A tryptophan flanked by an isoleucine and an arginine marks one end of this binding site on an ECF-subfamily RNA polymerase sigma-70 factor from Chitinophaga. From there a largely helical, nonpolar surface extends past two phenylalanines, bordered by charged side chains. The binder is an 81-residue minibinder. However plausible, the structures and binding effects described here are computed predictions, not measurements.

Target sequence: MDNSRINEDKFNRLFQSTKDRMHHFVWKLVRNETDTQDIIQNCYLRLWQNIAKVHEEEDIAPLLFTYARNLVIDHWRKTAGRQAPLTAEEETLGAPEQDHLEYKECLQQLETGIAQLPAKRKHIFKLVKEQGLSHKTVAEQLGISPATVEKQIVLSLRFLRKELGR

Starting binder: MSEEDEYAEELRRRLDEFVEEYLEFLRKYKGVSDEEIEELRKSVESIKEEFAGSRLEGFLEYVKEGFDALVEFLRRFRRRR

Here is the predicted structure of the unmutated complex.
Amino acid sequence: MDNSRINEDKFNRLFQSTKDRMHHFVWKLVRNETDTQDIIQNCYLRLWQNIAKVHEEEDIAPLLFTYARNLVIDHWRKTAGRQAPLTAEEETLGAPEQDHLEYKECLQQLETGIAQLPAKRKHIFKLVKEQGLSHKTVAEQLGISPATVEKQIVLSLRFLRKELGR
Amino acid sequence: MSEEDEYAEELRRRLDEFVEEYLEFLRKYKGVSDEEIEELRKSVESIKEEFAGSRLEGFLEYVKEGFDALVEFLRRFRRRR
């Protein structure tokens, strides 16, 4: 059993089931799209870093709010005194009409990270992670060793972790 | 009436709006009863009163405790008491 694949599938399911609500509620607190995206990306990076400990059977909203709490507080502390005019402007705009766009942007950032993988590595990553093929099957189809497939998957996950952690 | 204090008041308004909207989400989409919603609201209000009159840093501590109360409530609700 490949624990790395199990964790990646678990992360993807949790991400898809929570991303809209996380964006909506973080936006309500920070009222700035760029800062909202930054906080959300860091929340999901932390989810990824801890994914092995996560019990998918349990509602993960409490865990995600724990990650978001410190990031929101840090954001508010950093913006104290600087954001008063922007805050007032954001209040008058007030509308959450950007929720669906911001959700699509979070999803697109993960997809953009995958697209930035080198062509051969991206191909291997998609065969294993999107089509569900075993490392051995992918190795056979591409004429490479299973060890090479494993290495490329590990490198893909390291890259995605760095890109999403920004 | 410092800029920091005015900002803390704005953050209090945002937090109040967040809390009310999240409580409505729990009631509407997670099946949390009106009694459970009121229990959570009272818990958040109790923490808010504890930090009443606090400046920005005191308010930020209230936010930390409010999130912790929310997290504990969601864990209890998940277990279906």

The binder's first and third helices form most of the starting interface. Its Tyr7, Leu11, Phe59, Leu60 and Val63 gather around the target's tryptophan, Trp76, while its Phe18 and Tyr22 meet target Phe25 and Phe65. All edits are made in the binder.

## Mutant 1

Leucine in place of Tyr7, methionine in place of Tyr22, isoleucine in place of Leu60 and phenylalanine in place of Leu70 are together predicted to be unfavorable for binding. Binder Tyr7 originally lies against target Trp76, Thr79 and Ala80 and hydrogen-bonds to Thr79, which a leucine side chain cannot do. The mutant cannot be placed reliably on the target, so its contacts are unknown. The starting design remains the best design so far.

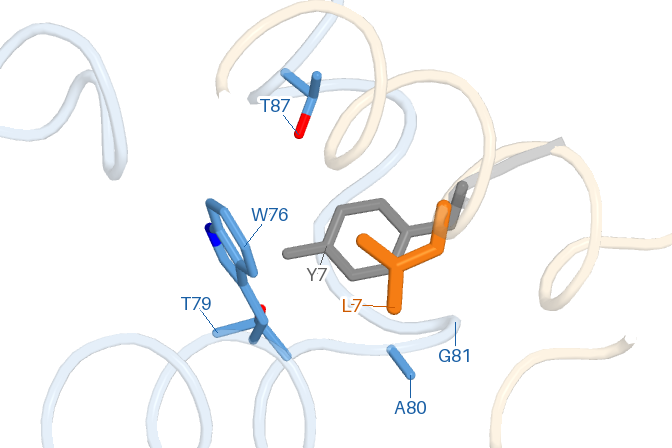
Leucine (orange) in place of Tyr7 (gray), with target residues in blue, including Trp76, Thr79 and Ala80. Here and below, any dashes link polar atoms that lie close in one sampled model; some don't hold up in repeat predictions, and the text doesn't count them.

## Mutant 2

With lysine in place of Arg14, aspartate in place of Glu57, tyrosine in place of Phe67 and lysine in place of Leu74, modelled binding moves downward from the starting design. Binder Arg14 hydrogen-bonds to the backbone of target Leu29 and Val30, and Glu57 pairs with target Arg77. Their replacements keep the charge but may miss the geometry, while lysine at 74 brings charge toward nonpolar target Pro62 and Phe65. No dependable structure separates these possibilities.

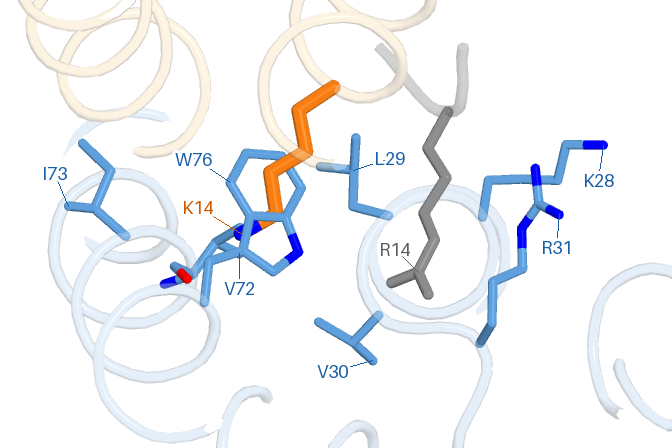
Lysine in place of Arg14, with target Leu29, Val30 and Arg31.

## Mutant 3

This mutant has lysine in place of Arg13, isoleucine in place of Glu21, serine in place of Lys30 and leucine in place of Phe67. The computed verdict is a loss against the start, with the binding mode unresolved. Binder Glu21 hydrogen-bonds to target His24 and forms a salt bridge with Lys28. Isoleucine can do neither, which may account for part of the loss.

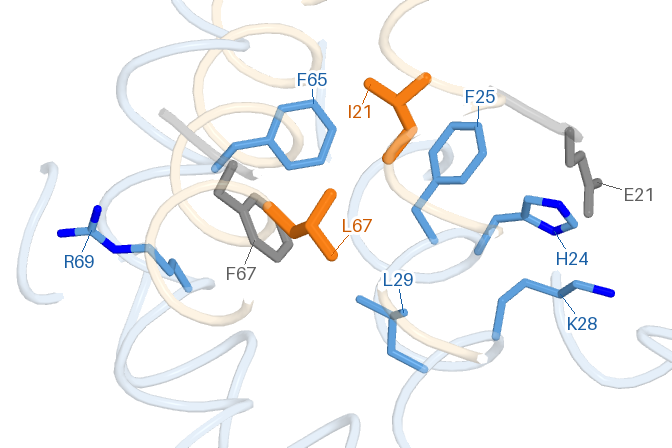
Isoleucine in place of Glu21 and leucine in place of Phe67, with target His24, Lys28, Phe65 and Arg69.

## Mutant 4

Tyrosine in place of Phe18 and threonine in place of Glu21 leave predicted affinity diminished versus the starting design. Binder Phe18 sits among target Phe25, Leu29 and Phe65, where an added hydroxyl might lack a partner. Threonine also gives up the charge that pairs with target Lys28. With the new arrangement uncertain, either edit could be responsible.

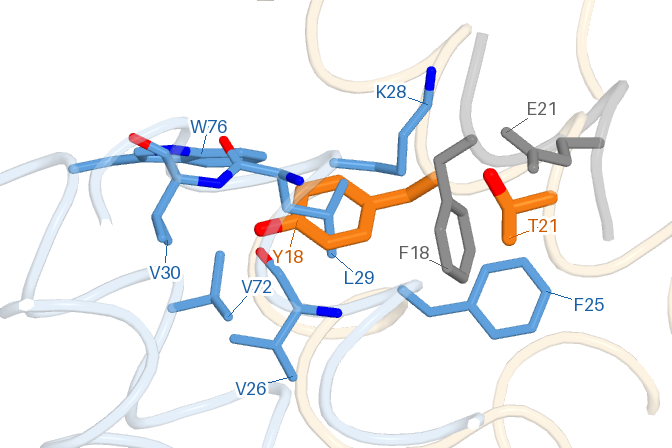
Tyrosine in place of Phe18 and threonine in place of Glu21, with target Phe25, Lys28 and Leu29.

## Mutant 5

Once the binder has glutamate in place of Asp5 and phenylalanine in place of Leu70, affinity is expected to be lower than at the start. No reliable complex emerges. Binder Asp5 has no lasting contact with the target, whereas Leu70 rests on target Phe65, making the second edit the likelier cause.

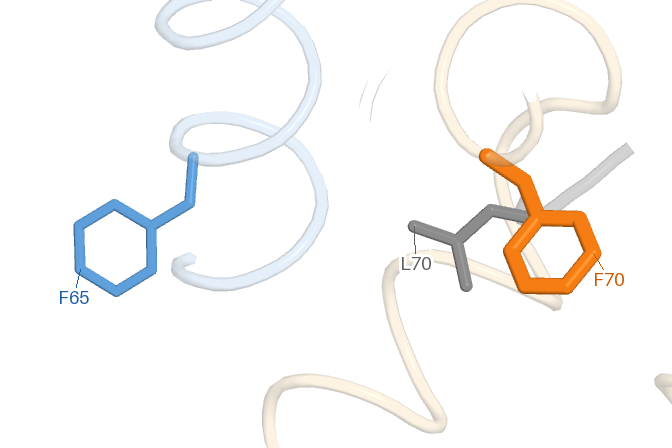
Phenylalanine in place of Leu70, with target Phe65.

## Mutant 6

Leucine in place of Tyr7, paired with lysine in place of Phe77, seems to hurt predicted binding and leaves the binder's placement in doubt. Leucine again removes the side chain that hydrogen-bonds to target Thr79. Binder Phe77 does not consistently touch the target, but a charge there could affect the binder's own fold.

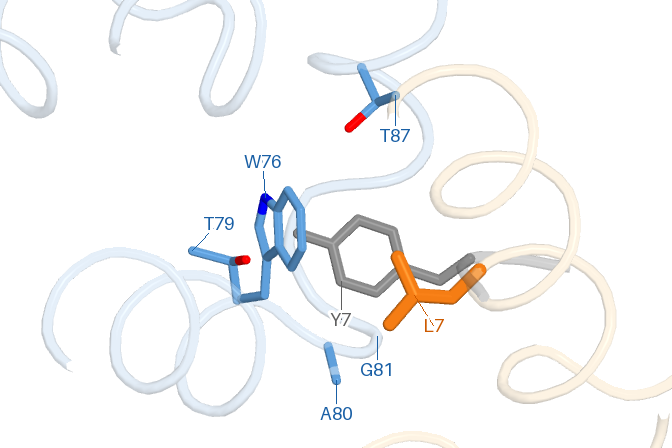
Leucine in place of Tyr7, with target Trp76, Thr79 and Ala80.

## Mutant 7

Isoleucine in place of Phe18, phenylalanine in place of Tyr22, glutamine in place of Glu57 and alanine in place of Arg78 are computed to be unfavorable for binding relative to the start. The first two alter the surface offered to target Phe25 and Phe65. The others remove charges facing target Arg77 and the acidic pair Glu58 and Asp59. What contacts survive is unclear.

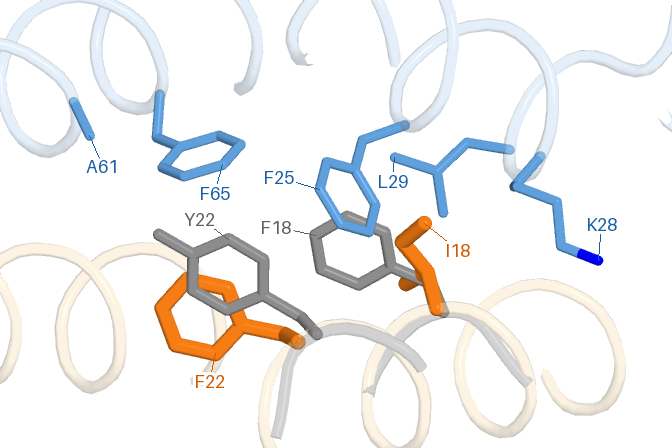
Isoleucine in place of Phe18 and phenylalanine in place of Tyr22, with target Phe25, Leu29 and Phe65.

## Mutant 8

With only phenylalanine in place of Leu70, modelled binding moves downward, and the complex is no longer well defined. This edit, shared with mutants 1 and 5, is thus enough to cause a loss. The space beside target Phe65 may suit leucine better than a larger, rigid ring. The starting design still stands.

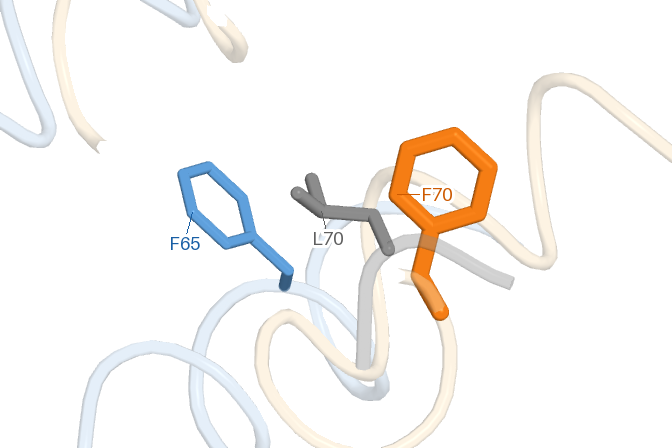
Phenylalanine in place of Leu70, beside target Phe65.

## Mutant 9

This mutant has aspartate in place of Glu21 and glutamate in place of Arg75. The computed verdict is a gain, and both edits are carried forward in the best design so far.

Binder Asp21 keeps the hydrogen bond to target His24 and the salt bridge to Lys28, although it no longer lies snugly against target His24 and Phe25. A shorter acid evidently still reaches both polar partners. On the third helix, Glu75 just brushes target Pro62, where arginine has no regular contact. A salt bridge also appears between binder Glu4 and target Arg82. Neither edit can be credited alone.

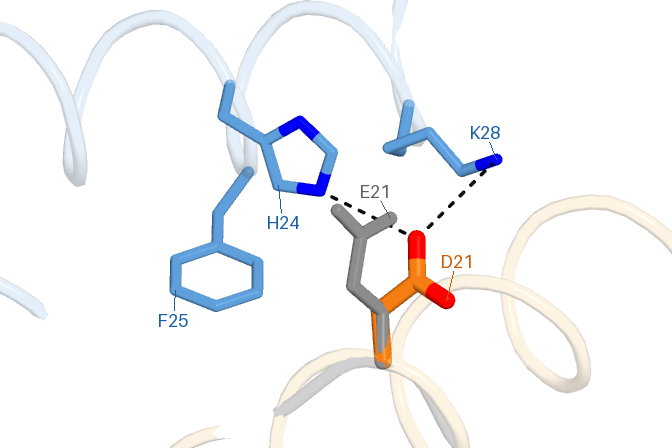
Aspartate in place of Glu21, with target His24, Phe25 and Lys28.

## Mutant 10

Leucine in place of Phe18, phenylalanine in place of Tyr22, lysine in place of Val71 and tyrosine in place of Arg78 leave predicted affinity diminished versus mutant 9. Tyrosine cannot reproduce the salt bridge from the binder's loop residue Arg78 to target Glu58, and lysine puts a charge where valine meets target Pro62. Both are plausible costs, though no trustworthy structure confirms them.

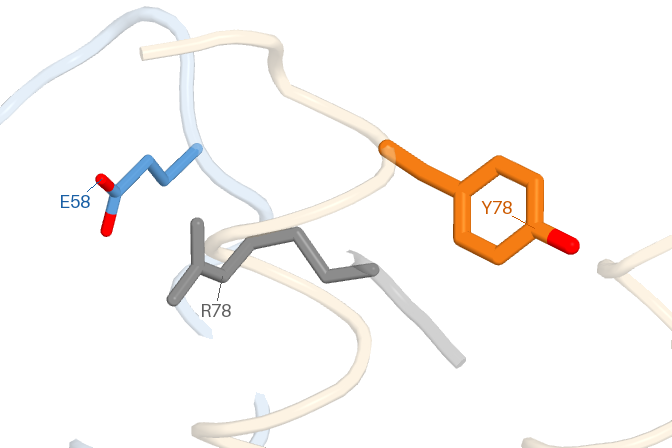
Tyrosine in place of Arg78, with target Glu58.

## Mutant 11

Once the binder has isoleucine in place of Leu15, glutamate in place of Asp21, asparagine in place of Glu57 and tyrosine in place of Phe67, affinity is expected to be far lower than for mutant 9. The new contacts cannot be established. Asparagine forfeits the charge pairing with target Arg77, and tyrosine adds a hydroxyl to a ring lying against target Leu29 and Arg69. The return to glutamate at 21 may also contribute.

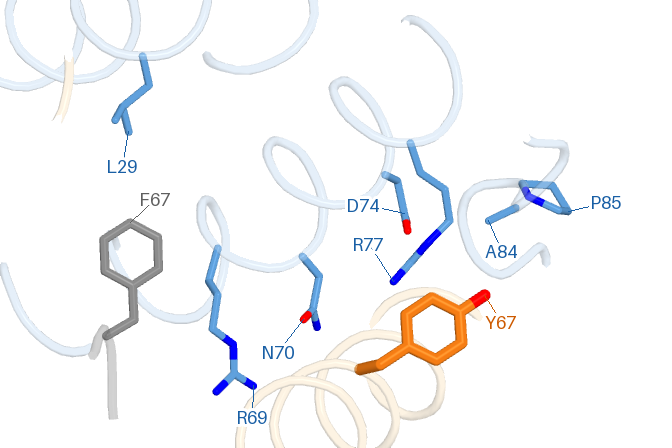
Tyrosine in place of Phe67, with target Leu29 and Arg69.

## Mutant 12

Glutamine in place of Tyr29, paired with phenylalanine in place of Glu57, seems to hurt predicted binding severely, and no clear docking emerges. The edits remove a ring that touches target Leu133 and the acid that pairs with target Arg77. Aspartate, glutamine, asparagine and phenylalanine at 57 all occur in losing mutants. This suggests that both length and charge matter, although none is tested alone.

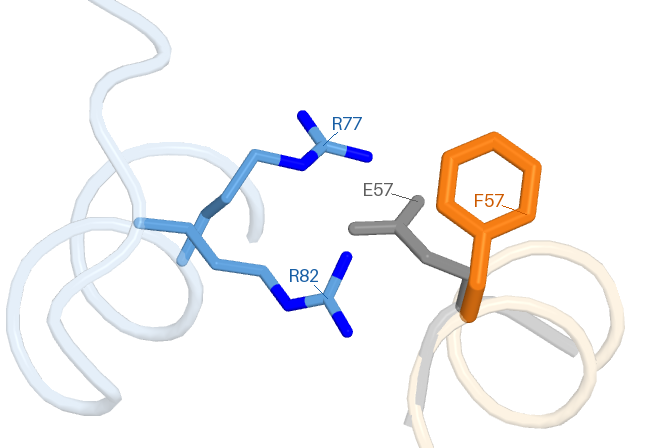
Phenylalanine in place of Glu57, with target Arg77 and Arg82.

## Mutant 13

Leucine in place of Tyr7, methionine in place of Phe18, valine in place of Leu60 and tryptophan in place of Asp68 are predicted to be strongly unfavorable for binding relative to mutant 9. Binder Leu60 spans target Ile73, Trp76 and Arg77, which the shorter valine may fail to do. Tryptophan cannot replace the salt bridge from Asp68 to target Arg69. The mutant's own interface is unresolved.

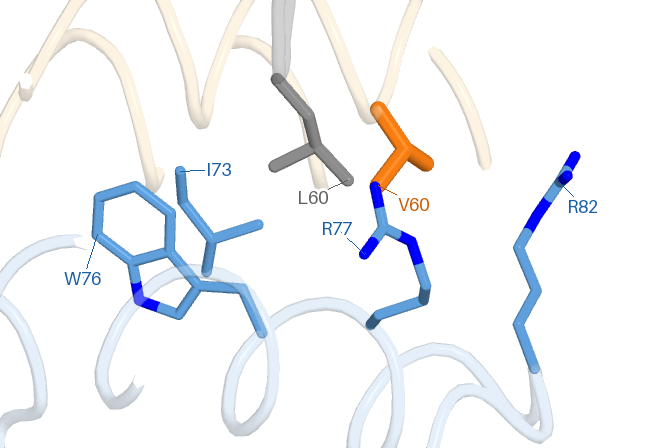
Valine in place of Leu60, with target Ile73, Trp76 and Arg77.

## Mutant 14

With only methionine in place of Phe18, modelled binding moves sharply downward from mutant 9, and the binder finds no convincing position. Nonpolar character alone appears insufficient among target Phe25, Leu29 and Phe65. A need for a flat ring without a hydroxyl would also fit the losing mixtures that carry tyrosine, isoleucine or leucine here.

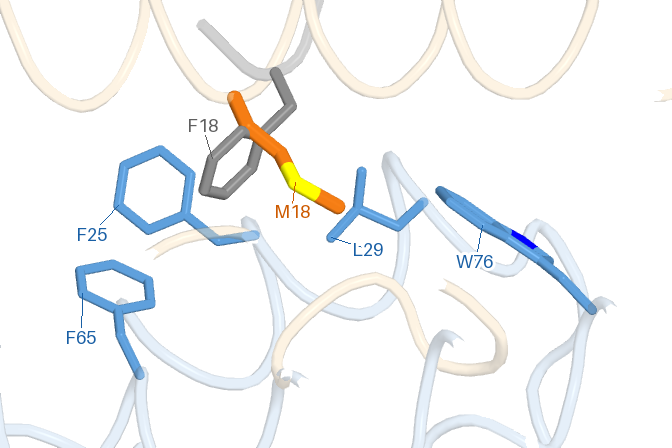
Methionine in place of Phe18, with target Phe25, Leu29 and Phe65.

## Mutant 15

This mutant has valine in place of Tyr22, tyrosine in place of Phe51, alanine in place of Tyr62 and leucine in place of Ala69. The computed verdict is a gain over mutant 9, and all four edits join the best design so far.

Of these positions, only 22 steadily touches the target: tyrosine meets target Phe25 and Phe65, while valine retains just Phe25. Elsewhere, binder Val71 gains contact with target Phe65 and binder Leu74 with target Ala61. Binder Glu4 and Phe59 lose their respective contacts with target Arg82 and Trp76. The helices may be settling differently, but the gain cannot be traced to one edit.

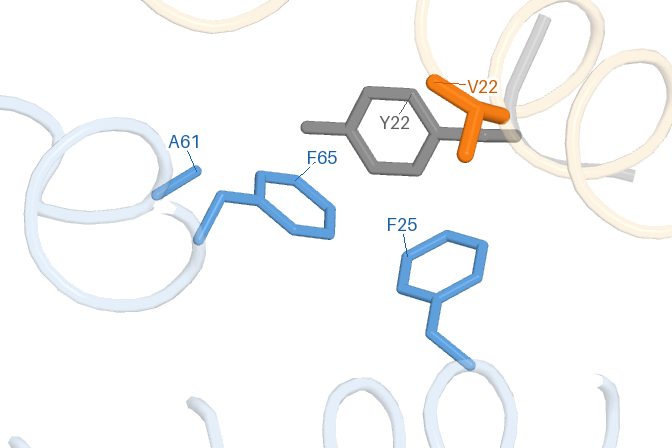
Valine in place of Tyr22, with target Phe25, Ala61 and Phe65.

## Mutant 16

Tryptophan in place of Glu61 leaves predicted affinity greatly diminished versus mutant 15, and the edit is dropped. Neither side chain at this third-helix position holds a contact with the target, yet binder Phe18 parts from target Phe65. The effect seems indirect, and the contacts do not reveal how it arises.

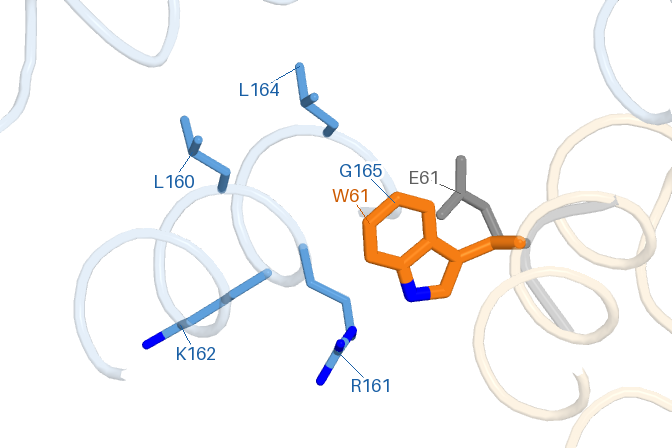
Tryptophan in place of Glu61, with target Leu160, Arg161 and Leu164.

## Mutant 17

Once the binder has leucine in place of Gly66, affinity is expected to be higher than for mutant 15, and the edit is kept. Neither residue steadily engages the target, but binder Val22 now reaches target Phe65 and binder Phe59 returns to target Trp76. Leucine favors a helix much more than glycine does, so it may steady the third helix and support the interface from within.

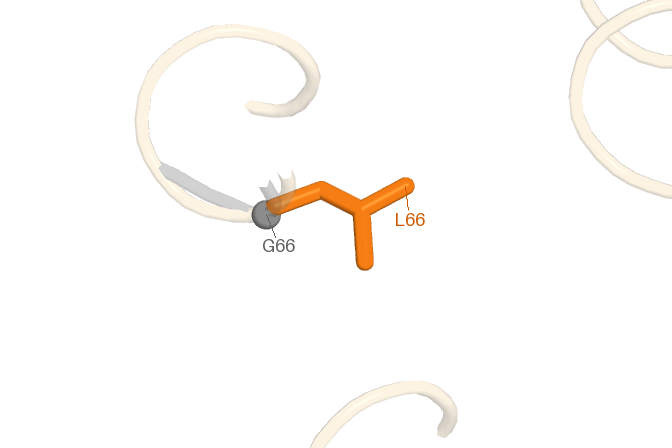
Leucine in place of Gly66, with no target residue near enough to be drawn.

## What the target favors

The best design overall is mutant 17, predicted to bind far better than the start. It carries Asp21, Val22, Tyr51, Ala62, Leu66, Leu69 and Glu75.

Final binder: MSEEDEYAEELRRRLDEFVEDVLEFLRKYKGVSDEEIEELRKSVESIKEEYAGSRLEGFLEAVKELFDLLVEFLERFRRRR

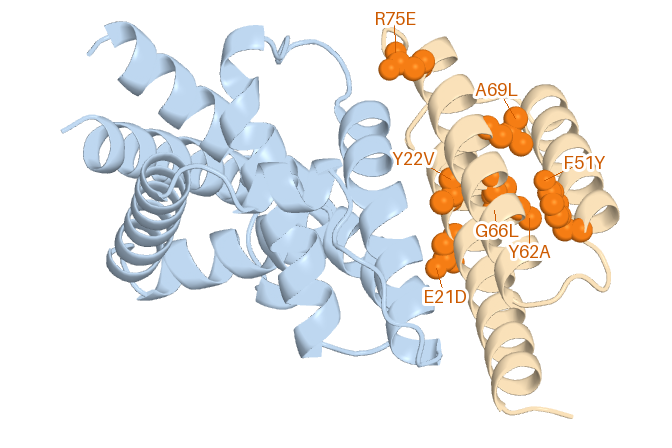
The final complex, with the target in pale blue, the binder in pale orange and side chains that differ from the start as orange spheres.

The predictions favor a nonpolar face that covers both aromatic regions of the site. Binder Leu11, Phe59, Leu60 and Val63 surround target Trp76, with Tyr7 hydrogen-bonded to target Thr79 nearby. Binder Phe18 and Val22 span target Phe25 and Phe65, Phe67 meets target Leu29 and Arg69, and Val71 and Leu74 cover target Pro62 and Phe65. The evidence is firmest for phenylalanine at 18.

Around this face, the predictions favor complementary charge. Binder Glu17, Asp21, Glu57 and Asp68 pair with target Arg31, Lys28, Arg77 and Arg69, respectively. Binder Lys30, Arg78 and Arg79 meet the acidic patch at target Glu58 and Asp59, and binder Arg14 hydrogen-bonds to the target's backbone. Support for these polar roles comes from modelled contacts and combined edits only.

The predictions argue against methionine at 18, phenylalanine at 70 and tryptophan at 61 and, less directly, against removing the bordering charges. They also favor leucine over glycine at 66, so even residues without a steady target contact deserve care, probably because they hold the binding face in shape.